Side-chain swaps in an antibody Fv designed against a DUF2969 protein

The target is a DUF2969 domain-containing protein from Levilactobacillus. Its site combines an N-terminal loop and strand with one face of the C-terminal helix. The binder is an antibody Fv with a heavy chain (HC) and a light chain (LC).

Target sequence: MSKREKSVQVTIDEQKLPDGQKASILKIGSDTIGTVTPVEDRFEAQLNDGDVYRVKSVDEGVELLLRDYHLHRG

Starting design: VH: EVQLVQSGAEVKKPGSSVKVSCKASGGSSGAYIISWVRQAPGQGLEWMGAIIHGFDLVHYAQKFQGRVTITADESTSTAYMELSSLRSEDTAVYYCARQTLTKTILQYWGQGTLVTVSS VL: NFMLTQPHSVSESPGKTVTISCTRSSGSIGSNKVQWYQQRPGSAPTTVIYENSKRASGVPDRFSGSIDSSSNSASLTISGLKTEDEADYYCQSKDNTTTELIFGGGTKLTVL

Predicted complex (target, then binder):
Amino acid sequence: MSKREKSVQVTIDEQKLPDGQKASILKIGSDTIGTVTPVEDRFEAQLNDGDVYRVKSVDEGVELLLRDYHLHRG
Amino acid sequence: EVQLVQSGAEVKKPGSSVKVSCKASGGSSGAYIISWVRQAPGQGLEWMGAIIHGFDLVHYAQKFQGRVTITADESTSTAYMELSSLRSEDTAVYYCARQTLTKTILQYWGQGTLVTVSS
Amino acid sequence: NFMLTQPHSVSESPGKTVTISCTRSSGSIGSNKVQWYQQRPGSAPTTVIYENSKRASGVPDRFSGSIDSSSNSASLTISGLKTEDEADYYCQSKDNTTTELIFGGGTKLTVL
Repeated sequence: MSKREKSVQVTIDEQKLPDGQKASILKIGSDTIGTVTPVEDRFEAQLNDGDVYRVKSVDEGVELLLRDYHLHRG
Repeated sequence: EVQLVQSGAEVKKPGSSVKVSCKASGGSSGAYIISWVRQAPGQGLEWMGAIIHGFDLVHYAQKFQGRVTITADESTSTAYMELSSLRSEDTAVYYCARQTLTKTILQYWGQGTLVTVSS
Repeated sequence: NFMLTQPHSVSESPGKTVTISCTRSSGSIGSNKVQWYQQRPGSAPTTVIYENSKRASGVPDRFSGSIDSSSNSASLTISGLKTEDEADYYCQSKDNTTTELIFGGGTKLTVL
């Protein structure tokens, strides 16, 4: 049996919105961490517990969600 | 401009370990992913795993699970890949490559590090 | 993981057009974006096509990429072949189940 290493799947799923745009869903393992949704010419990063941040890109939104995850769960 | 500079070539004996470094410079601030990809002589590219720099979130290819350890040092912008229990089949050029958080393109590549495993 | 199968080698004369295929073994080719890398001997790979059909910066417009759902494949097409195009070419995608990056086996392009 091989030695178990700490391996964590970080995934970004897409969800098609009613207006045809796509939201990004950040997951770590099986846990949904938050979403990044296009709003007008920018994006909103939203944590599961309701905090919302305006950002310029999906990458910036995902980084904010990761930073919140890192600070609160390690 | 983003640059990835890797540590120099190594010659190793079977059963030992190797640790390759990859120092990133340039580019804008923000989180990124460092992937490790190897290429045996005359063979194709093989993804080994990746780390999200700054968050210590690491994912390994199943083939290498248990033998590879990927780490990073934020203060030096350096990622490391350590491969243990080396065999002759591990003789390869090891590349680091950088991607953004949400894209699967390996946009920037290091120069490669030749690791030769021989008795 | 799925496999990406490429021909081992292709060849064609200068000025002609070549197409390199990349066939996905299970699941849809369209479920993830496909990248194409060029690798010259002794050098690291460099991107030529990303996200199926977009050219990387500095890549001439004679390089193009496409996907085809009916054959479950991606293609790299190089028109107006030049001797400098001789290289190994790799396709790459991602397996959503394992979250691993998957490379094709590589294609050696010879320009005769």

All structures and outcomes here are computed predictions, not laboratory measurements. Numbering is sequential along each chain, and residues not marked HC or LC belong to the target. Each variant is made from and compared with the template, the best design so far.

Predicted binding with asparagine in place of HC Thr102, in CDR-H3, is far worse than that of the starting template. Threonine rests against target Val58, Asp59 and Val62 and hydrogen-bonds to Asp59 through both side chain and backbone. Asparagine keeps only the contact with target Val58, suggesting that its amide cannot match threonine's compact pairing of methyl and hydroxyl.

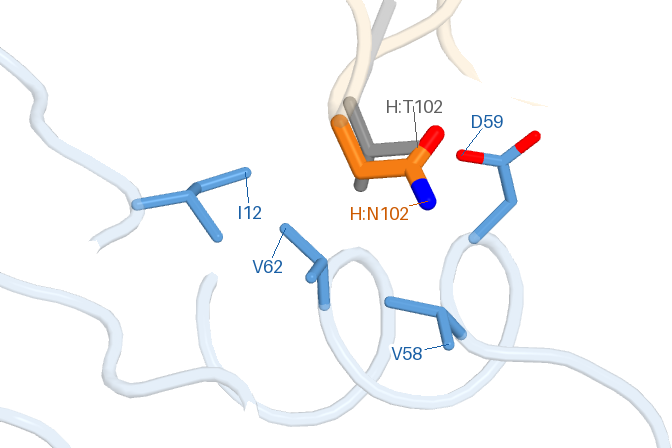
Asparagine (new, orange) in place of HC Thr102 (old, gray), with target Ile12, Val58, Asp59 and Val62 in blue. These views use one predicted model apiece and draw its polar contacts as dashes; the text follows the consensus of the predictions, so the two can differ.

Tryptophan in place of HC Ile52, in CDR-H2, is computed to bind more tightly. Isoleucine touches Val10 and Leu66, the indole only Val10. Hydrogen bonds appear from HC His59 to the Val8 backbone, from the HC Phe55 backbone to His70, and from the LC Thr97 backbone to Gln9. Meanwhile HC Phe55 stops packing against His70, and LC Thr99 loses its bond to Gln9. The larger ring may help by reseating the surrounding loops. This variant becomes the template.

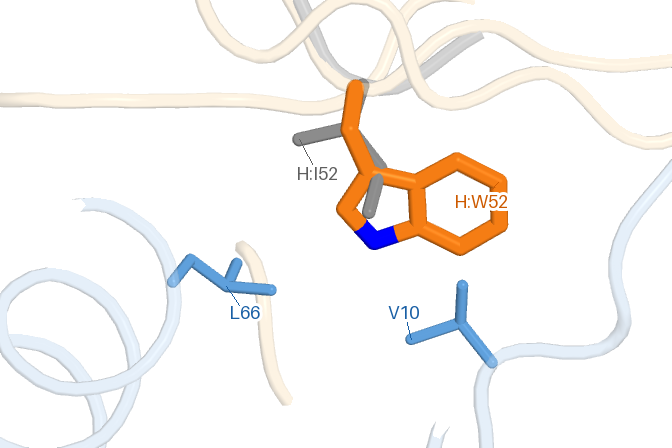
Tryptophan in place of HC Ile52, with target Val10 and Leu66.

With methionine in place of HC Thr102, modelled binding comes out much weaker than for the template. Both residues lie against target Ile12, Val58, Asp59 and Val62, but methionine lacks the hydrogen bond to Asp59. Among other changes, neighbouring HC Leu101 loses Val62. Nonpolar contact alone appears insufficient here, and the threonine stays.

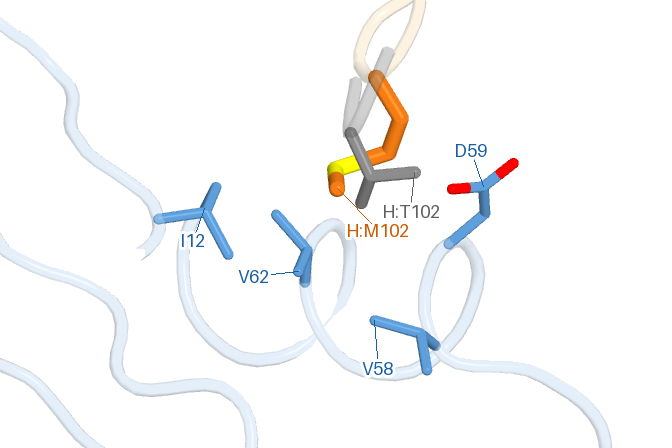
Methionine in place of HC Thr102, with target Ile12, Val58, Asp59 and Val62.

Binding with serine in place of HC Phe55, in CDR-H2, is predicted to be far worse than the template's. Phenylalanine covers Leu66 and Arg67 on the helix, while its backbone bonds to His70 and Arg73. Serine retains only the His70 bond and is probably too small and polar to cover the leucine and the arginine's aliphatic stem.

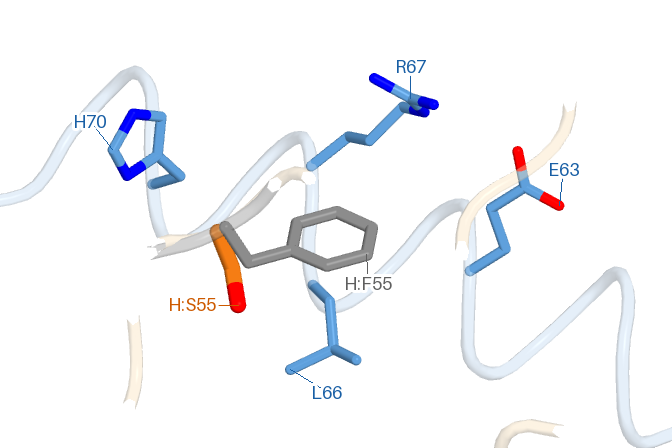
Serine in place of HC Phe55, with target Glu63, Leu66, Arg67 and His70.

For aspartate in place of HC Leu101, in CDR-H3, the computed result is much weaker binding. Leucine sits against Val62, Glu63 and Leu66, whereas the variant cannot be placed reliably on the target. A likely cause is the loss of hydrophobic packing, perhaps compounded by a negative charge beside Glu63.

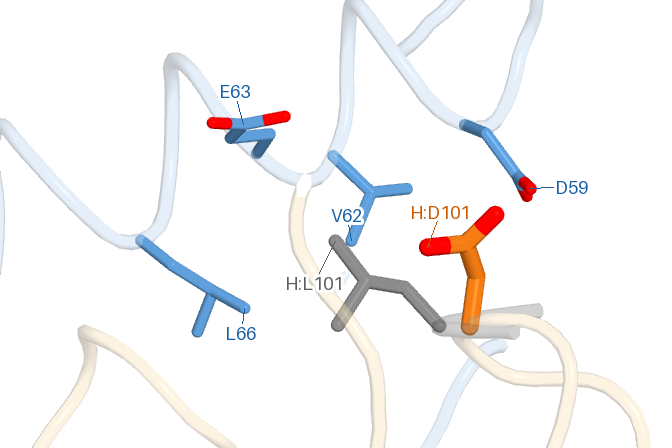
Aspartate in place of HC Leu101, laid onto the template's pose, with target Asp59, Val62, Glu63 and Leu66.

With serine in place of LC Thr98, in CDR-L3, predicted binding comes out about equal to the template's. Threonine only grazes Gln9, and serine grazes Gln9 and Thr11. LC Thr99 gains hydrogen bonds to the strand while other contacts lapse, including the bond from LC Thr97 to Gln9. The methyl group seems dispensable at this edge, but the swap is not carried forward.

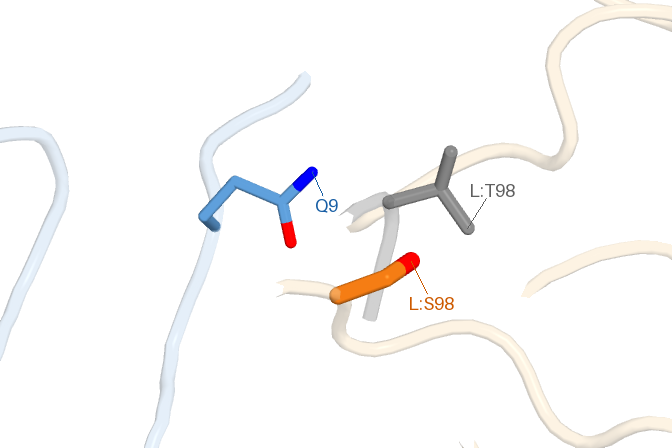
Serine in place of LC Thr98, with target Gln9.

Modelled binding with tyrosine in place of HC His59, in CDR-H2, is far worse than that of the template. Histidine hydrogen-bonds to Ser7 and the Val8 backbone and lies against Val8 and Gln9. Tyrosine bonds to the backbones of Val8 and Val10, but the binder shifts and the main-chain bond between HC Val58 and target Val8 is lost. The longer side chain may push the paired backbones apart, at a cost that new contacts with Asp59 and Glu63 do not offset.

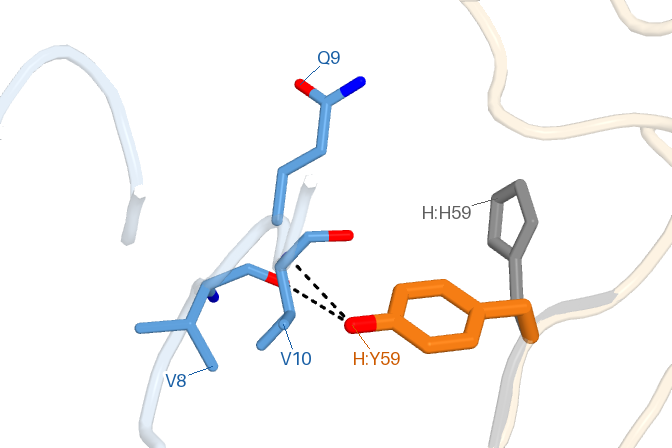
Tyrosine in place of HC His59, with the template laid onto the new pose, beside target Val8, Gln9 and Val10.

Serine in place of HC Leu101 is computed to weaken binding greatly. Leucine's contacts with Val62, Glu63 and Leu66 give way to a complex too uncertain to interpret. Because serine is neutral, charge alone is unlikely to explain the aspartate result, and the missing hydrophobic bulk is the more plausible common cause.

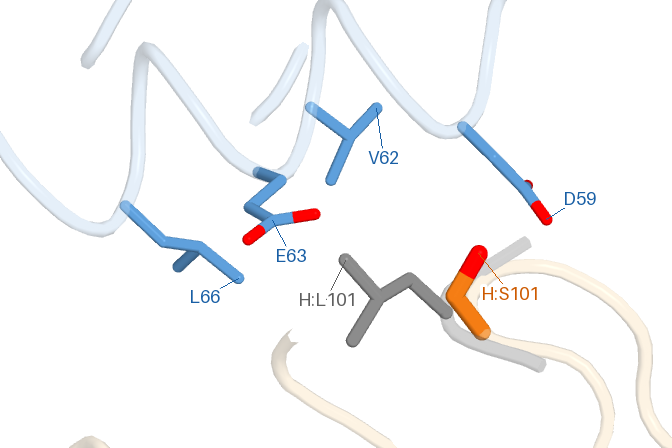
Serine in place of HC Leu101, laid onto the template's pose, with target Asp59, Val62, Glu63 and Leu66.

With lysine in place of LC Thr97, in CDR-L3, expected binding is about level with the template's. The backbone bond to Gln9 becomes a glancing contact, and HC His59 and LC Thr99 lose some packing on the strand. This position seems peripheral enough to accommodate a long, charged side chain. The template is unchanged.

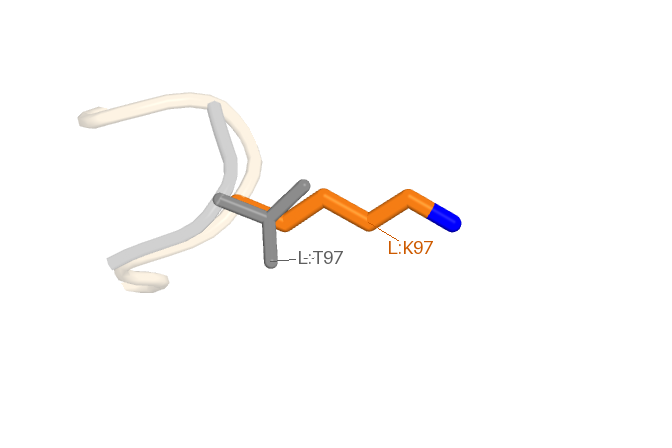
Lysine in place of LC Thr97, with no target residue near enough to be drawn.

Predicted binding with methionine in place of LC Lys94, also in CDR-L3, is far worse than the template's. Lysine only brushes Val10, and methionine makes no consistent target contact, so direct contacts do not explain a drop this large. An indirect role in supporting the loops is possible, since HC His59 loses its bond to Val8, HC Leu101 loses Leu66, and LC Thr99 loses Thr11.

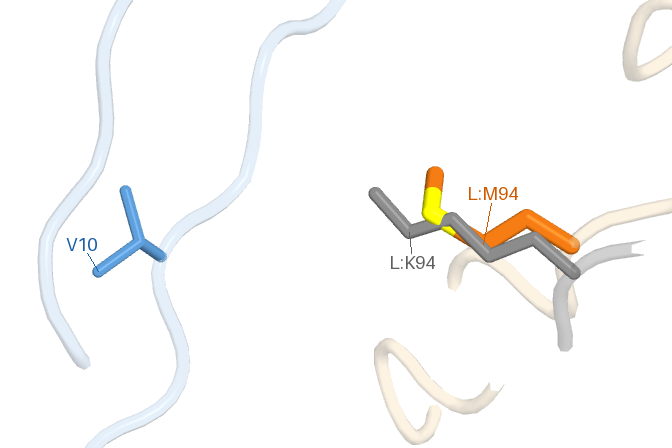
Methionine in place of LC Lys94, with target Val10.

For glutamate in place of HC Phe55, computed binding is much weaker. The ring that lies over Leu66 and Arg67 is gone, and no dependable arrangement of the complex emerges. Glutamate could in principle pair with Arg67, but this patch, which also borders Glu63, appears to need the ring's broad nonpolar face.

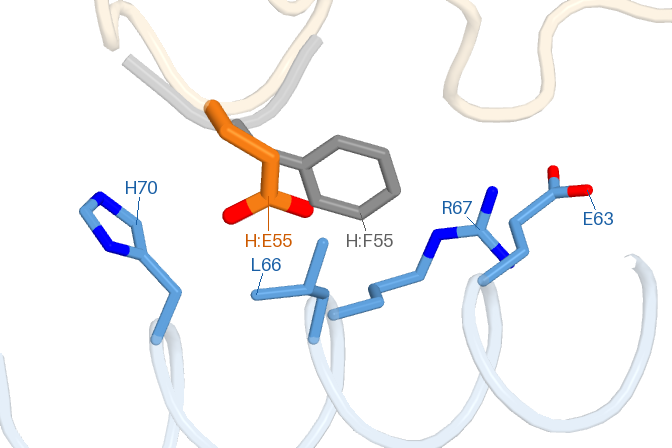
Glutamate in place of HC Phe55, with target Glu63, Leu66, Arg67 and His70.

With valine in place of HC Leu57, in CDR-H2, modelled binding comes out far weaker than for the template. Leucine contacts Val8, whereas valine contacts Val10 in a shifted pose. HC Val58 loses its main-chain bond to Val8, and HC His59 trades its bond to Ser7 for one to the Val10 backbone. Both side chains are hydrophobic, so leucine's reach and shape probably keep the loop aligned with the strand.

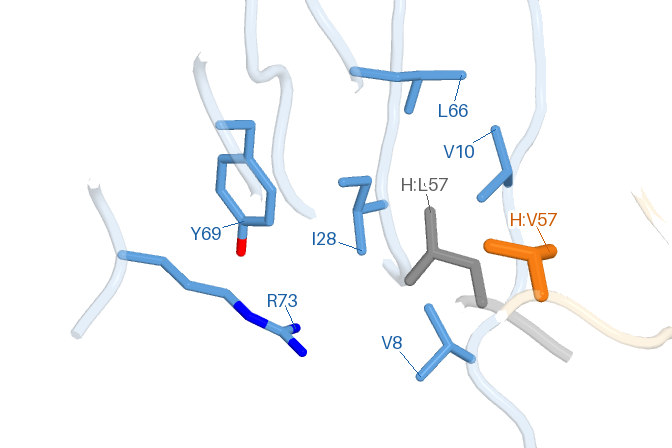
Valine in place of HC Leu57, with target Val8, Val10, Ile28, Leu66, Tyr69 and Arg73.

Binding with glutamate in place of HC Asp56, in CDR-H2, is predicted to be better than that of the template. Aspartate forms a salt bridge with Arg4, touches His70 and bonds through its backbone to Arg73. Glutamate keeps the His70 and Arg73 contacts but leaves Arg4 and lies against Glu5, a like charge, which would not by itself suggest a gain. The benefit may come from Arg4, which now meets the framework, packing against HC Tyr60 and hydrogen-bonding to HC Thr69 and the HC Val68 backbone. This variant becomes the template.

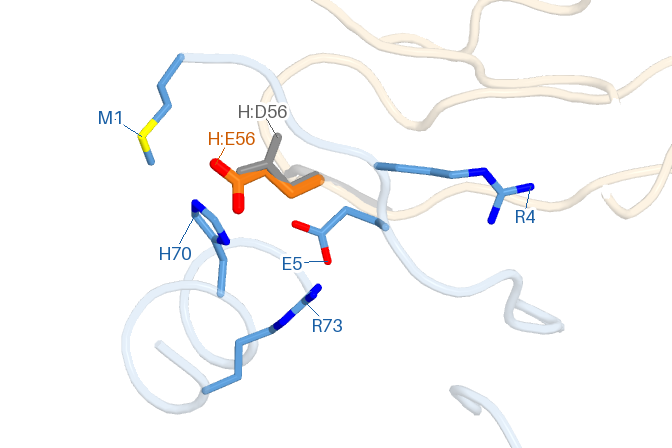
Glutamate in place of HC Asp56, with target Met1, Arg4, Glu5, His70 and Arg73.

Threonine in place of HC Leu101 gives much weaker computed binding. Leucine still spans Val62, Glu63 and Leu66 in the new template, while the variant's position on the target is unresolved. Like aspartate and serine, threonine is presumably too short and polar to fill this space.

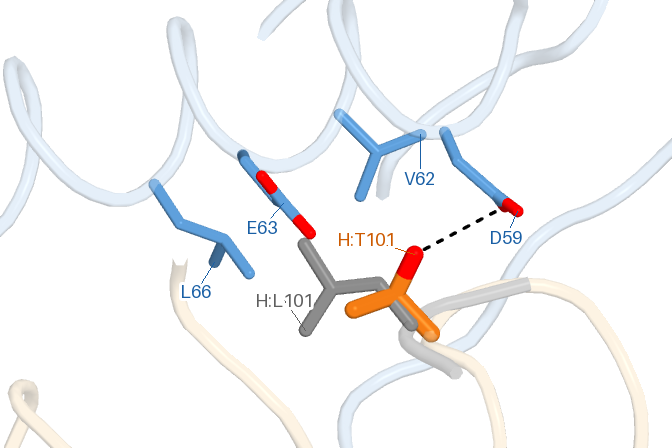
Threonine in place of HC Leu101, with target Asp59, Val62, Glu63 and Leu66.

With asparagine in place of HC Thr102, now on the updated template, predicted binding comes out far weaker. Threonine bonds to Asp59 and nestles among target Ile12, Val58 and Val62, whereas asparagine this time yields no trustworthy complex. The CDR-H2 swaps apparently do not relieve the dependence on this threonine.

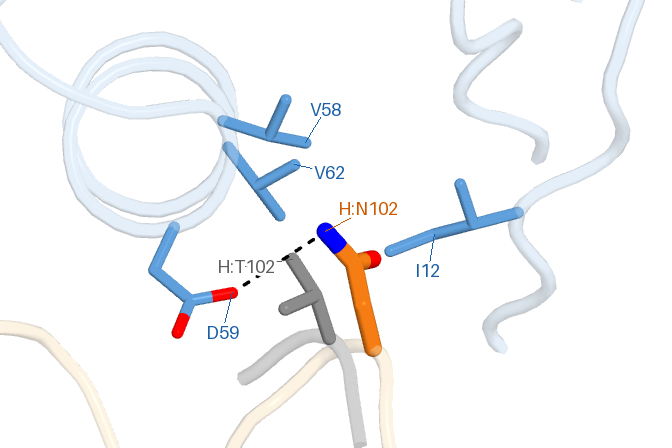
Asparagine in place of HC Thr102, with target Ile12, Val58, Asp59 and Val62.

Modelled binding with methionine in place of HC Phe55 is far worse than the template's. Methionine keeps contact with Leu66 and Arg67 and adds Glu63, and the HC Gly54 backbone gains a bond to Arg67. However, the backbone bond to His70 disappears, and HC Glu56 loses Glu5, His70 and Arg73. Taken with serine and glutamate, this suggests that the rigid ring both covers the helix and positions its loop.

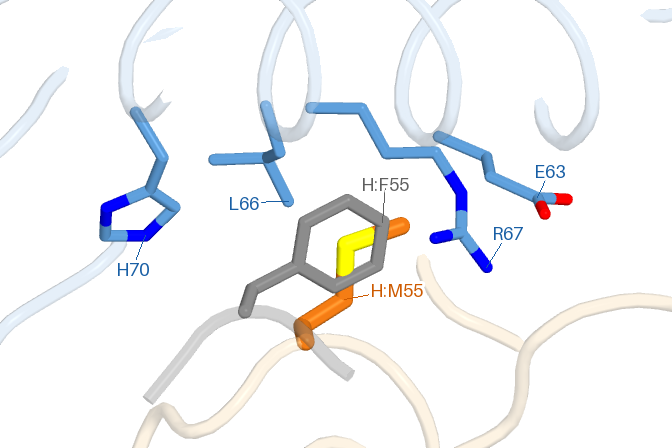
Methionine in place of HC Phe55, with target Glu63, Leu66, Arg67 and His70.

The best design overall carries tryptophan in place of HC Ile52 and glutamate in place of HC Asp56. It is predicted to bind better than the starting design, and its interface is modelled with confidence.

Final design: VH: EVQLVQSGAEVKKPGSSVKVSCKASGGSSGAYIISWVRQAPGQGLEWMGAIWHGFELVHYAQKFQGRVTITADESTSTAYMELSSLRSEDTAVYYCARQTLTKTILQYWGQGTLVTVSS VL: NFMLTQPHSVSESPGKTVTISCTRSSGSIGSNKVQWYQQRPGSAPTTVIYENSKRASGVPDRFSGSIDSSSNSASLTISGLKTEDEADYYCQSKDNTTTELIFGGGTKLTVL

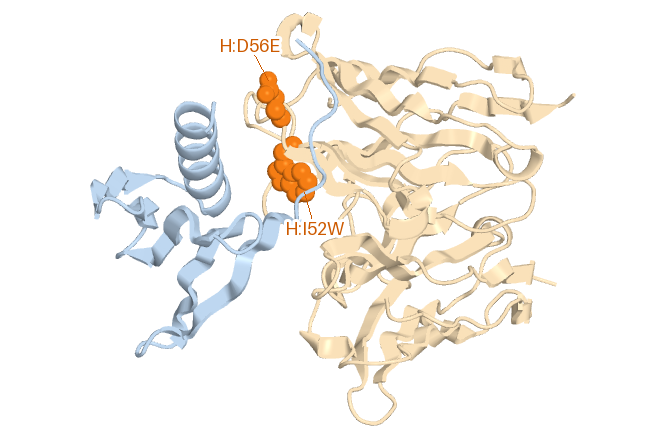
The whole final complex, with the target pale blue, the binder pale orange, and HC Trp52 and HC Glu56 as orange spheres.

The predictions favor a binder whose heavy chain holds the helix and strand together. On the helix, they call for an aromatic ring at HC 55, leucine's hydrophobic bulk at HC 101, and a compact threonine at HC 102 that both packs and bonds to Asp59. On the strand, they favor HC Leu57 and HC His59, flanking the main-chain bond from HC Val58 to target Val8. They also prefer the larger tryptophan at HC 52, against Val10, and the longer glutamate at HC 56, with Arg4 meeting the framework.

LC 97 and LC 98 tolerate the swaps tried, whereas LC Lys94 is best retained despite its slight contact. The predictions argue against small or polar replacements at HC 55 and HC 101, methionine at HC 55 or HC 102, and seemingly mild changes of shape, namely valine at HC 57, tyrosine at HC 59 and asparagine at HC 102.